Researcher: The target is a DUF192 domain-containing protein from Sphingomonas, possibly a single domain of it.

Target sequence: MRAFFAAALLTLAAPPFAVSAEPMGRAQSLASQPLAIRSGGTVHRFHVEVARTAQEQTTGLMFRRALAGDRGMIFPMQPPRFASFWMKNTLIPLDLLFLRDGGTISSIAPMATPLSLAPIDSIEPVVAVLELKGGEAARRGIKPGDVVTWQASPLRERPDKG

Starting minibinder: MKEIVRTVVDEDGEENIVVLREIPGGLAVHLILDKRDILLSLFVYRDKEGEVRTQLNIQKEPGVEVSEEEARRLAEKLLRRYPDVKEEVKRR

Structure prediction before any mutation:
């Protein structure tokens, strides 16, 4: 007789934040641009996808199974506002960097838990949120107060041609 | 301050999670409607000029339709059924 027991779970006292069941869906692929983070005397360079539309921001990095340490996604906020994010359908841990006007890192939520529905908030209105591979900020020594720069308009559009 | 987390049952019998969390200058009230794949986040805070502001964020799965008016109505309805959260929001 073996009893697997499983722990039973008591869990009932279960955490109030359920972890989602495994997702069914497709990762998106968005246009990338260079991004730099200046931390002390070091400049860390990334290429980040830019999520601009409501649909793109809702999907974010959902369904992605890996993210390279020099890759990420940036979520512009216009006008600046409090950001609230979750890890629904997100299979990999992420660092969330909340950027105030001017690109200074206001706060970092490191190692956000995959699939967690617990809300992750900025501490003030922000102009963007940057998502990196989980643990990358700590590995590079990136901290609140460091400055992120990126180009919102990578190439000036010519009015007489679409 | 901290956060207060409650499981609440709506009119349809569905369990939802309400999070009340202190933020600098105000409060965040999150409604996690897991069965509908919606996160509603209401921020009530004082801005740099000292004025009270509110902000409503809606996170949802692609393809889910919820208007801002419907989201606000859901939030109000849920807060009415949860007096200690409502009382804390009222203090702001």
């Amino acid at each position: 007789m073996r009893a697997f027991f499983a722990a039973a779970l008591l869990t009932l006292a279960a955490p109030p934040f359920a972890v989602s069941a495994e997702p069914m869906g497709r990762a998106q692929s968005l246009a990338s641009q260079p991004l730099a983070i200046r931390s002390g005397g070091t400049v860390h360079r990334f290429h980040v996808e830019v999520a601009r539309t409501a649909q793109e921001q809702t999907t974010g990095l959902m369904f992605r199974r890996a993210l390279a340490g020099d890759r990420g996604m940036i979520f512009p906020m216009q006008p600046p506002r409090f950001a609230s994010f979750w890890m629904k359908n997100t299979l990999i841990p992420l660092d969330l960097l909340f950027l105030r006007d001017g690109g200074t890192i206001s706060s970092i939520a490191p190692m956000a838990t995959p699939l967690s529905l617990a809300p992750i908030d900025s501490i003030e209105p922000v102009v963007a949120v940057l998502e990196l591979k989980g643990g990358e900020a700590a590995r590079r020594g990136i901290k609140p107060g460091d400055v992120v720069t990126w180009q919102a308009s990578p190439l000036r559009e010519r009015p007489d041609k679409g | 301050m901290k956060e207060i987390v409650r499981t609440v049952v709506d009119e349809d019998g569905e369990e939802n999670i309400v999070v009340l969390r202190e933020i600098p200058g105000g409060l965040a009230v999150h409604l996690i409607l897991d069965k509908r794949d919606i996160l509603l986040s209401l921020f009530v805070y004082r801005d740099k000029e000292g004025e009270v502001r509110t902000q409503l964020n809606i996170q949802k799965e692609p393809g889910v339709e919820v208007s801002e008016e419907e989201a606000r109505r859901l939030a109000e309805k849920l807060l009415r059924r949860y007096p200690d959260v409502k009382e804390e929001v009222k203090r702001r």

Modeller: Every structure and outcome here is computed, and none rests on a binding measurement.

Researcher: Is there any binding benefit from S41K?

Modeller: None; it's predicted to be a severe liability. The binder's Ser41, on strand 4, hydrogen-bonds to the target's Ser84. With lysine there, no reliable bound arrangement emerges. A long, charged side chain presumably cannot fit where a small hydroxyl did. The starting design remains the parent.

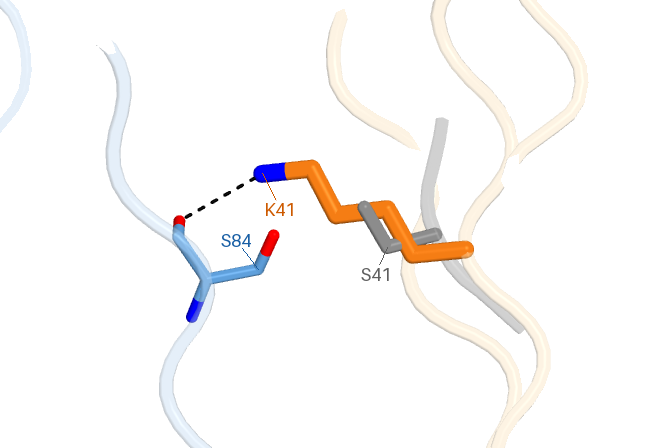
S41K beside target Ser84, with the old side chain gray, the new one orange and target residues blue. Only one of the repeated predictions is pictured each time, with dashes for its possible hydrogen bonds; the description keeps to bonds found in a majority of the models.

Researcher: Would the P62K variant bind weaker than the parent, or stronger?

Modeller: Probably neither; they're roughly equal. The binder's loop residue Pro62 rests against the target's Gln55. Lysine keeps that contact and adds a backbone hydrogen bond to it, while the binder shifts on the target. The extra bond brings no evident gain, so proline stays.

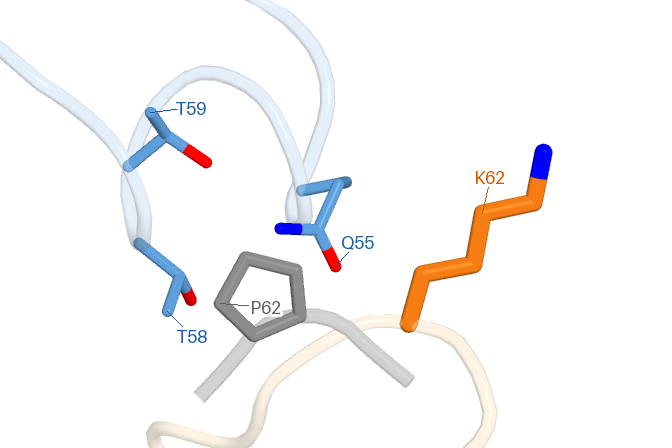
P62K with target Gln55, Thr58 and Thr59.

Researcher: What happens to binding when the binder carries L39R?

Modeller: It probably stays level. Leu39, on strand 4, lies against the target's Trp86 and Pro119. Arginine's long stem preserves that packing, and it hydrogen-bonds to target Ser84 and the backbone of Ser84 and Phe85. Binder Pro62 also gains contacts, but binder Ser41 loses its bond to Ser84, so gains and losses may cancel. Leucine is retained.

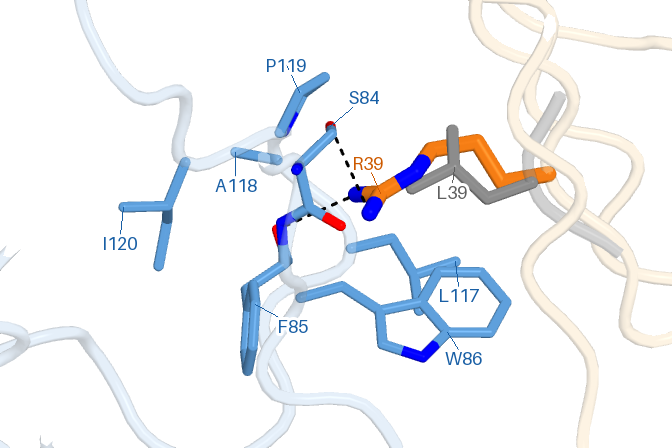
L39R among target Ser84, Phe85, Trp86 and Pro119.

Researcher: Which way does V5I shift affinity?

Modeller: Neither way; affinity is likely unchanged. Val5, on strand 1, touches the target's Phe17, whereas the slightly larger isoleucine finds no lasting partner. That contact seems to contribute little. The parent keeps valine.

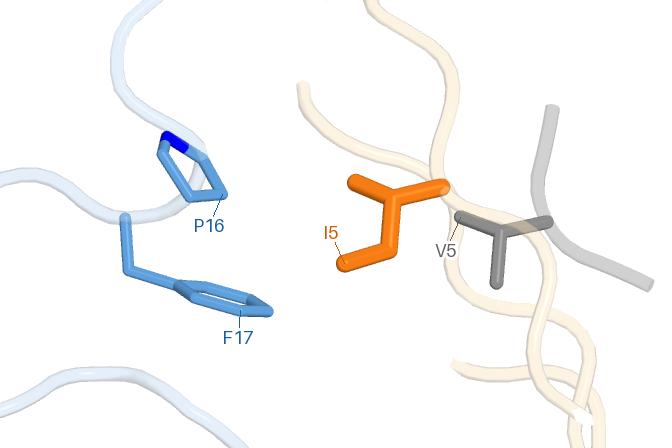
V5I near target Pro16 and Phe17.

Researcher: Would swapping the parent for the I23V variant improve our hit?

Modeller: No, it's predicted to be a lateral change. Ile23, on strand 2, meets the target's Phe82, and valine still reaches that ring despite being a carbon smaller. Binder Pro62 picks up target Thr59 and Met62 without apparent benefit. Either branched hydrophobic residue seems adequate, and isoleucine stays.

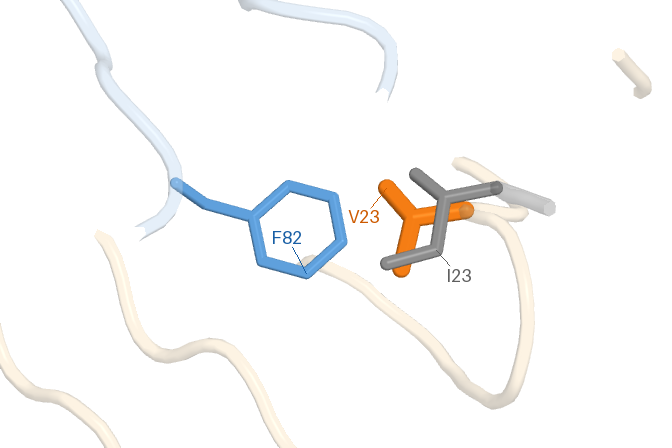
I23V against target Phe82.

Researcher: Does G25D+L27I offer any binding benefit?

Modeller: Yes, a predicted benefit, and this becomes the parent. Loop position 25 has no persistent target contact as glycine or aspartate. On strand 3, Leu27 had none either, but isoleucine meets the target's Met1 and Phe5, and binder Ile4 and Leu20 also gather against Phe5. That hydrophobic patch could help, as could isoleucine's preference for strands or a less flexible loop. Because the substitutions came together, neither can take the credit.

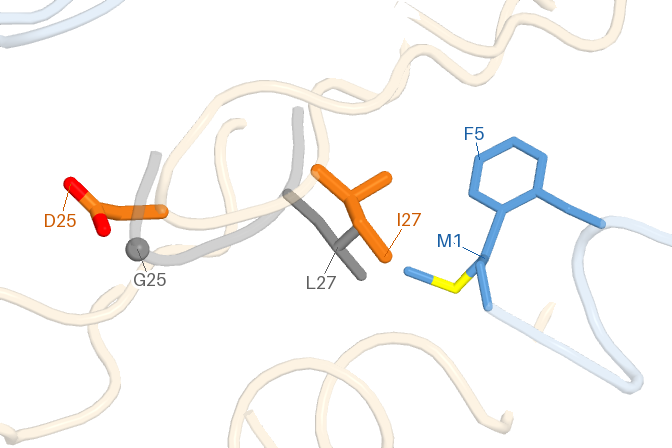
G25D+L27I, with target Met1 and Phe5.

Researcher: Would R21F+D37M bind weaker than this parent, or stronger?

Modeller: Far weaker, most likely, with no dependable pose at all. In the parent, Arg21 on strand 2 forms a salt bridge with the target's Asp121 and hydrogen-bonds to the backbone of target Pro119. Asp37, on strand 4, pairs with the target's Lys88. Phenylalanine and methionine cannot supply those charged interactions, a plausible cause, though their shares of the damage are unknown. The pair is discarded.

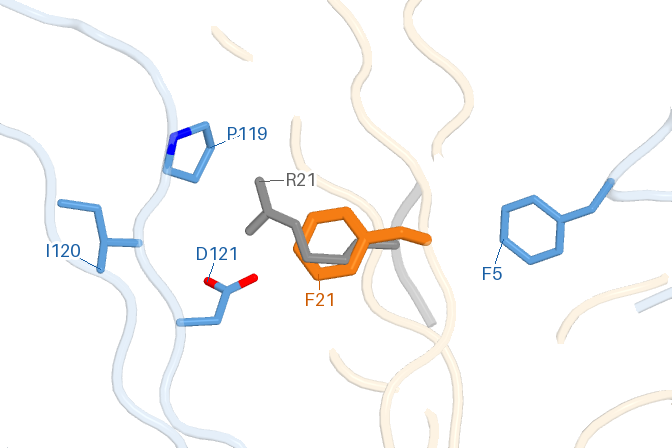
R21F laid onto the parent's pose, near target Pro119, Ile120 and Asp121.

Researcher: What happens to binding with E49D?

Modeller: It probably holds steady. This binder loop position makes no sustained target contact with either acid, and the substitution keeps the charge. Binder Leu20 loses touch with target Phe5 at no apparent cost. Glutamate stays.

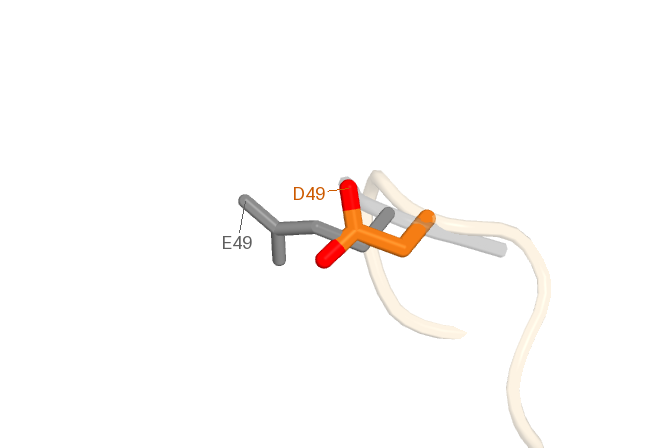
E49D, with no target residue close enough to draw.

Researcher: Predict the direction in which Q55L+E88K shifts affinity.

Modeller: Downward; affinity likely drops sharply. The binder's Gln55, on strand 5, lies along the target's Arg81 and Phe82 and hydrogen-bonds to the Phe82 backbone. Leucine has no amide for that bond and only grazes those residues. The binder's Glu88, in helix 2, touches target Met1 and bonds to its backbone, while lysine stays clear.

Binder Asn57 also loses its bond to the Phe82 backbone, and binder Ile4 and Leu20 leave target Phe5. I suspect the lost hydrogen bonds, but cannot separate the substitutions. Neither is kept.

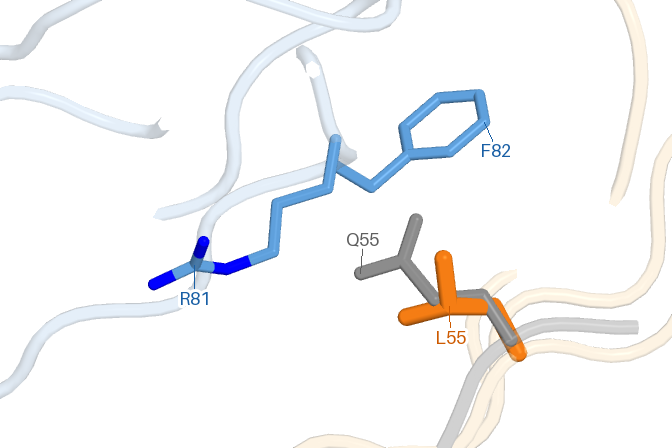
Q55L beside target Arg81 and Phe82.

Researcher: Would replacing the parent with the Y45W variant improve our hit?

Modeller: No, it's a predicted setback. Tyr45, on strand 4, sits against the target's Phe82. Tryptophan does too, but the binder repositions and its Ile4 and Leu20 come away from target Phe5. The larger ring system may fit only by disturbing the wider interface. Tyrosine stays.

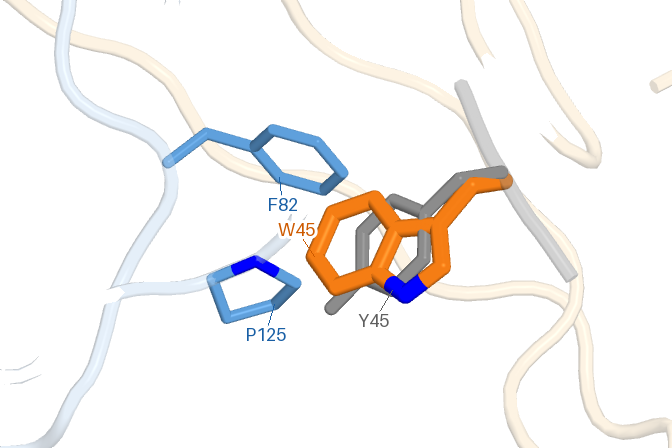
Y45W with target Phe82 and Pro125.

Researcher: Any binding benefit from E61D?

Modeller: No benefit and no harm are predicted. In this parent, loop residue Glu61 forms a salt bridge with the target's Lys88 and a hydrogen bond with target Asn89. The shorter aspartate keeps only the Lys88 interaction. The pose moves, binder Asp34 loses its own bridge to Lys88, and binder Ile4 and Leu20 leave target Phe5. Those lost contacts look dispensable, but there's no gain to carry forward.

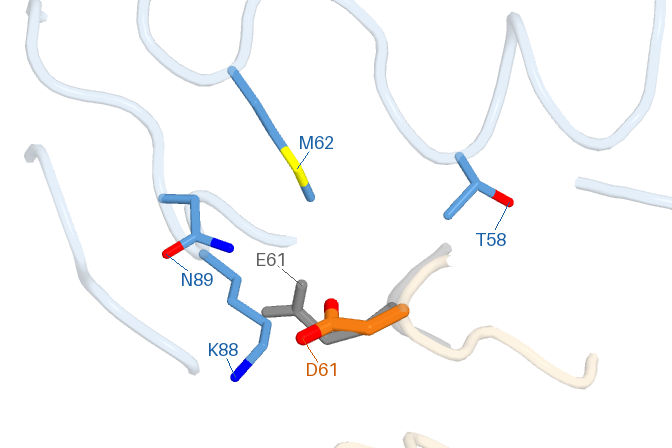
E61D near target Lys88 and Asn89.

Researcher: Would the I17V variant bind weaker or stronger?

Modeller: Probably about equally. Ile17, on strand 2, touches the target's Phe17, and the smaller valine no longer does so consistently. As with binder position 5, giving up a contact with that ring appears to cost little. Isoleucine remains.

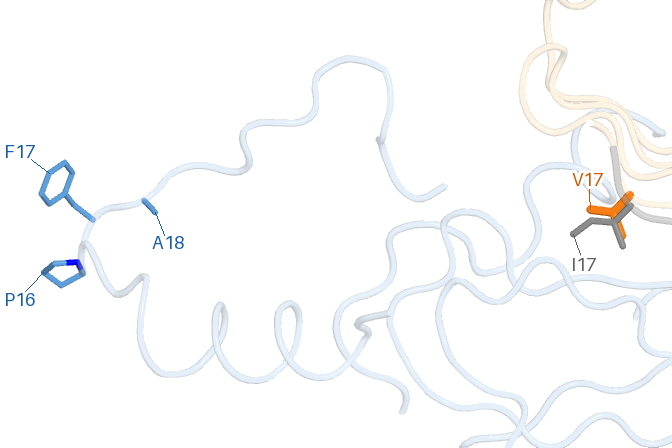
I17V near target Pro16, Phe17 and Ala18.

Researcher: What happens to binding when the binder carries E61Y?

Modeller: It probably stays level. Tyrosine gives up glutamate's salt bridge to target Lys88, still hydrogen-bonds to target Asn89, and settles against target Met62 and Phe63. Binder Ile4 loses target Phe5. Aromatic packing may compensate for the missing charge pair; with the aspartate result, this suggests a tolerant loop position. The parent keeps glutamate.

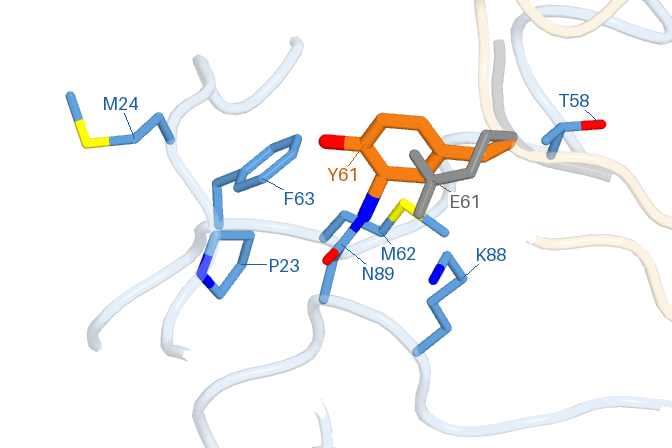
E61Y among target Met62, Phe63, Lys88 and Asn89.

Researcher: In which direction does S41N+R91V move affinity?

Modeller: Downward, and likely a long way. Asparagine at binder position 41 still hydrogen-bonds to target Ser84 and also presses against it. The pose shifts, and binder Ile4 and Leu20 lose target Phe5. Position 91, in helix 2, has no regular target contact as arginine or valine. Crowding at 41 would fit the lysine result, but valine is a poorer helix former and could contribute too. The variant is dropped.

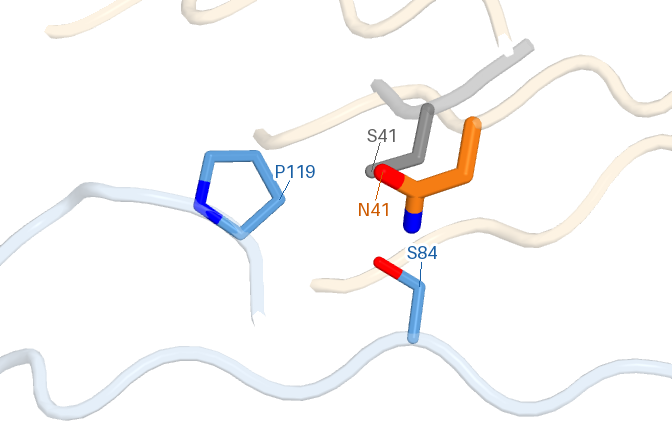
S41N with target Ser84 and Pro119.

Researcher: Would swapping the parent for the L74K variant improve our hit?

Modeller: Yes, a predicted improvement, making it the new parent. Position 74, in helix 1, has no stable target contact before or after. Elsewhere, binder Arg36 gains a backbone hydrogen bond to target Lys88 and contact with target Leu117, while binder Pro62 reaches target Met62. Against that, binder Leu20, Ile32 and Asp34 lose their links to target Phe5, Pro119 and Lys88, respectively. The effect seems indirect, and the contacts don't establish its cause.

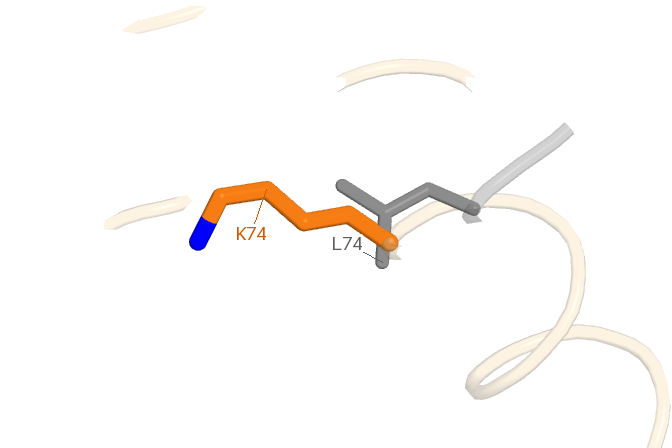
L74K, with no target residue near enough to show.

Researcher: Is there any binding benefit from I17Y?

Modeller: None; it's a predicted liability. In the current parent, binder Ile17 only brushes the target's Phe17. Tyrosine makes no lasting contact, and binder Asp37 loses its salt bridge to target Lys88. Valine gave up Phe17 harmlessly in the previous parent, so tyrosine's bulk or that lost bridge is the likelier cause. Isoleucine stays.

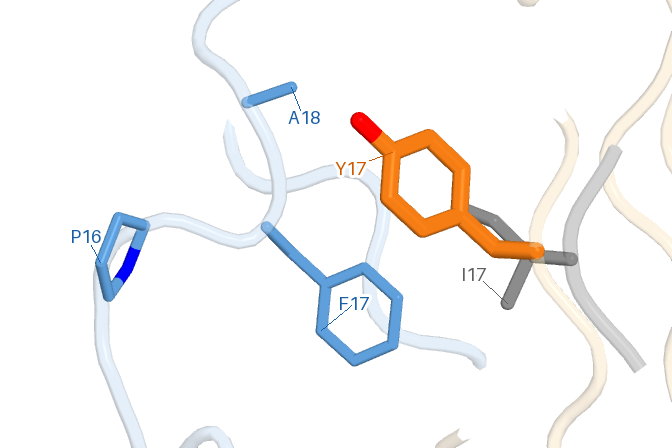
I17Y beside target Pro16, Phe17 and Ala18.

Researcher: Would the E65L variant bind weaker than the parent, or stronger?

Modeller: Weaker, most likely. Neither residue at this binder loop position holds a target contact, yet the pose changes. Binder Leu39, Gln59 and Pro62 lose target Pro119, Trp86 and Thr58, respectively, while binder Ile32 gains target Trp86 and Pro62 gains target Gln55. The loop may prefer a charged residue to a greasy one, though the contacts don't show why. Glutamate is retained.

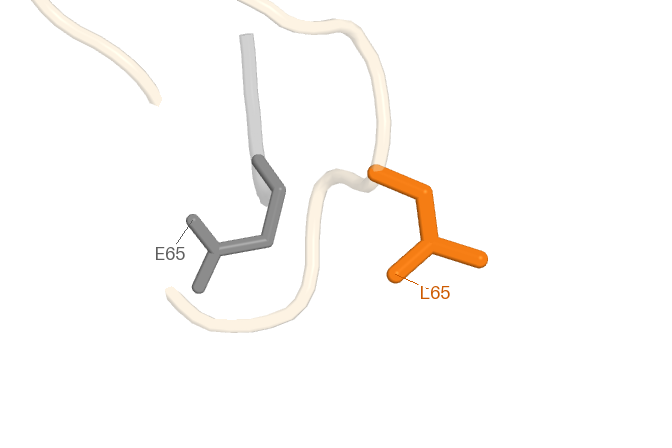
E65L, with the old binder laid onto the new pose and no target residue close enough to draw.

Researcher: What happens to binding with L39V+E65M?

Modeller: It probably deteriorates badly. Valine at binder position 39 still meets target Trp86 but falls short of Pro119, which leucine and arginine both reached. Methionine at 65 stays off the target, as glutamate did, and puts a hydrophobic residue where leucine was already unfavorable. Either substitution could be responsible, or both, and neither is adopted.

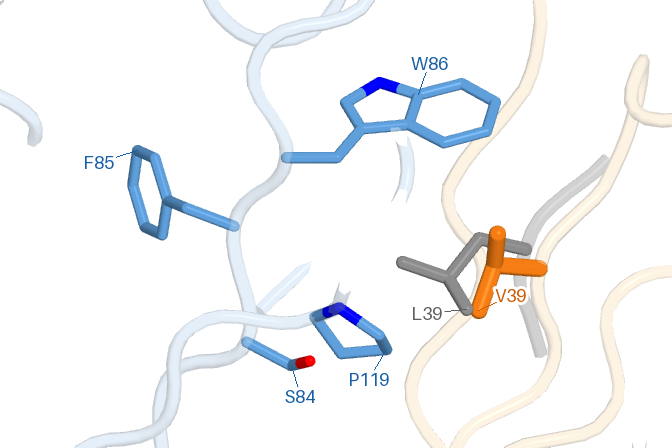
L39V among target Ser84, Phe85, Trp86 and Pro119.

Researcher: Which design comes out best overall?

Modeller: The one carrying G25D+L27I+L74K. It is predicted to bind far better than the start, with a confidently modelled interface.

Final sequence: MKEIVRTVVDEDGEENIVVLREIPDGIAVHLILDKRDILLSLFVYRDKEGEVRTQLNIQKEPGVEVSEEEARRKAEKLLRRYPDVKEEVKRR

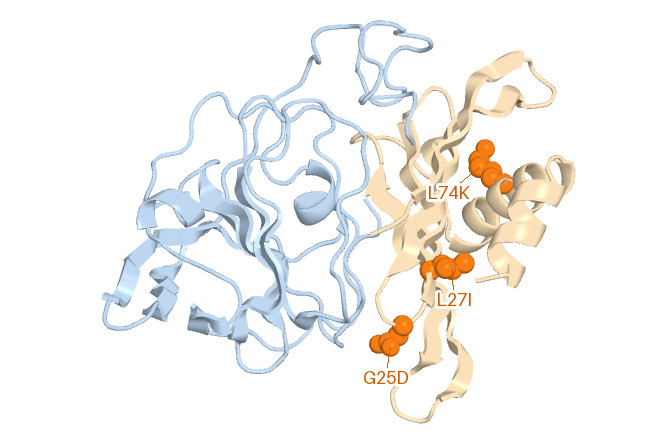
The final complex, with the target pale blue, the binder pale orange and side chains that differ from the start as orange spheres.

Researcher: What does this target want from a binder?

Modeller: The predictions favor a sheet that covers the target's Phe82, Trp86 and Pro119 with well-fitted side chains. On the binder, that means isoleucine or valine at 23, Phe43, tyrosine rather than tryptophan at 45, and probably a residue at 39 long enough to span Trp86 and Pro119. Position 41 appears to need a small serine facing target Ser84.

They also favor keeping the polar partners: binder Arg21 and His30 for target Asp121, binder Asp37 for target Lys88, and binder Gln55, Asn57 and Gln59 for the target backbone at Phe82 and Ser84. That advice rests on modelled contacts and paired substitutions, so individual contributions are uncertain.

Binder positions 5, 49, 61 and 62 tolerate the changes tried, and extra contacts alone don't guarantee a predicted gain. The predictions support retaining Asp25 with Ile27, along with Lys74, although Ile27's contacts with target Met1 and Phe5 are absent from the final interface. They argue against bulk at binder positions 17, 41 and 45, hydrophobic residues at 65, and replacing the charged or hydrogen-bonding partners with nonpolar ones.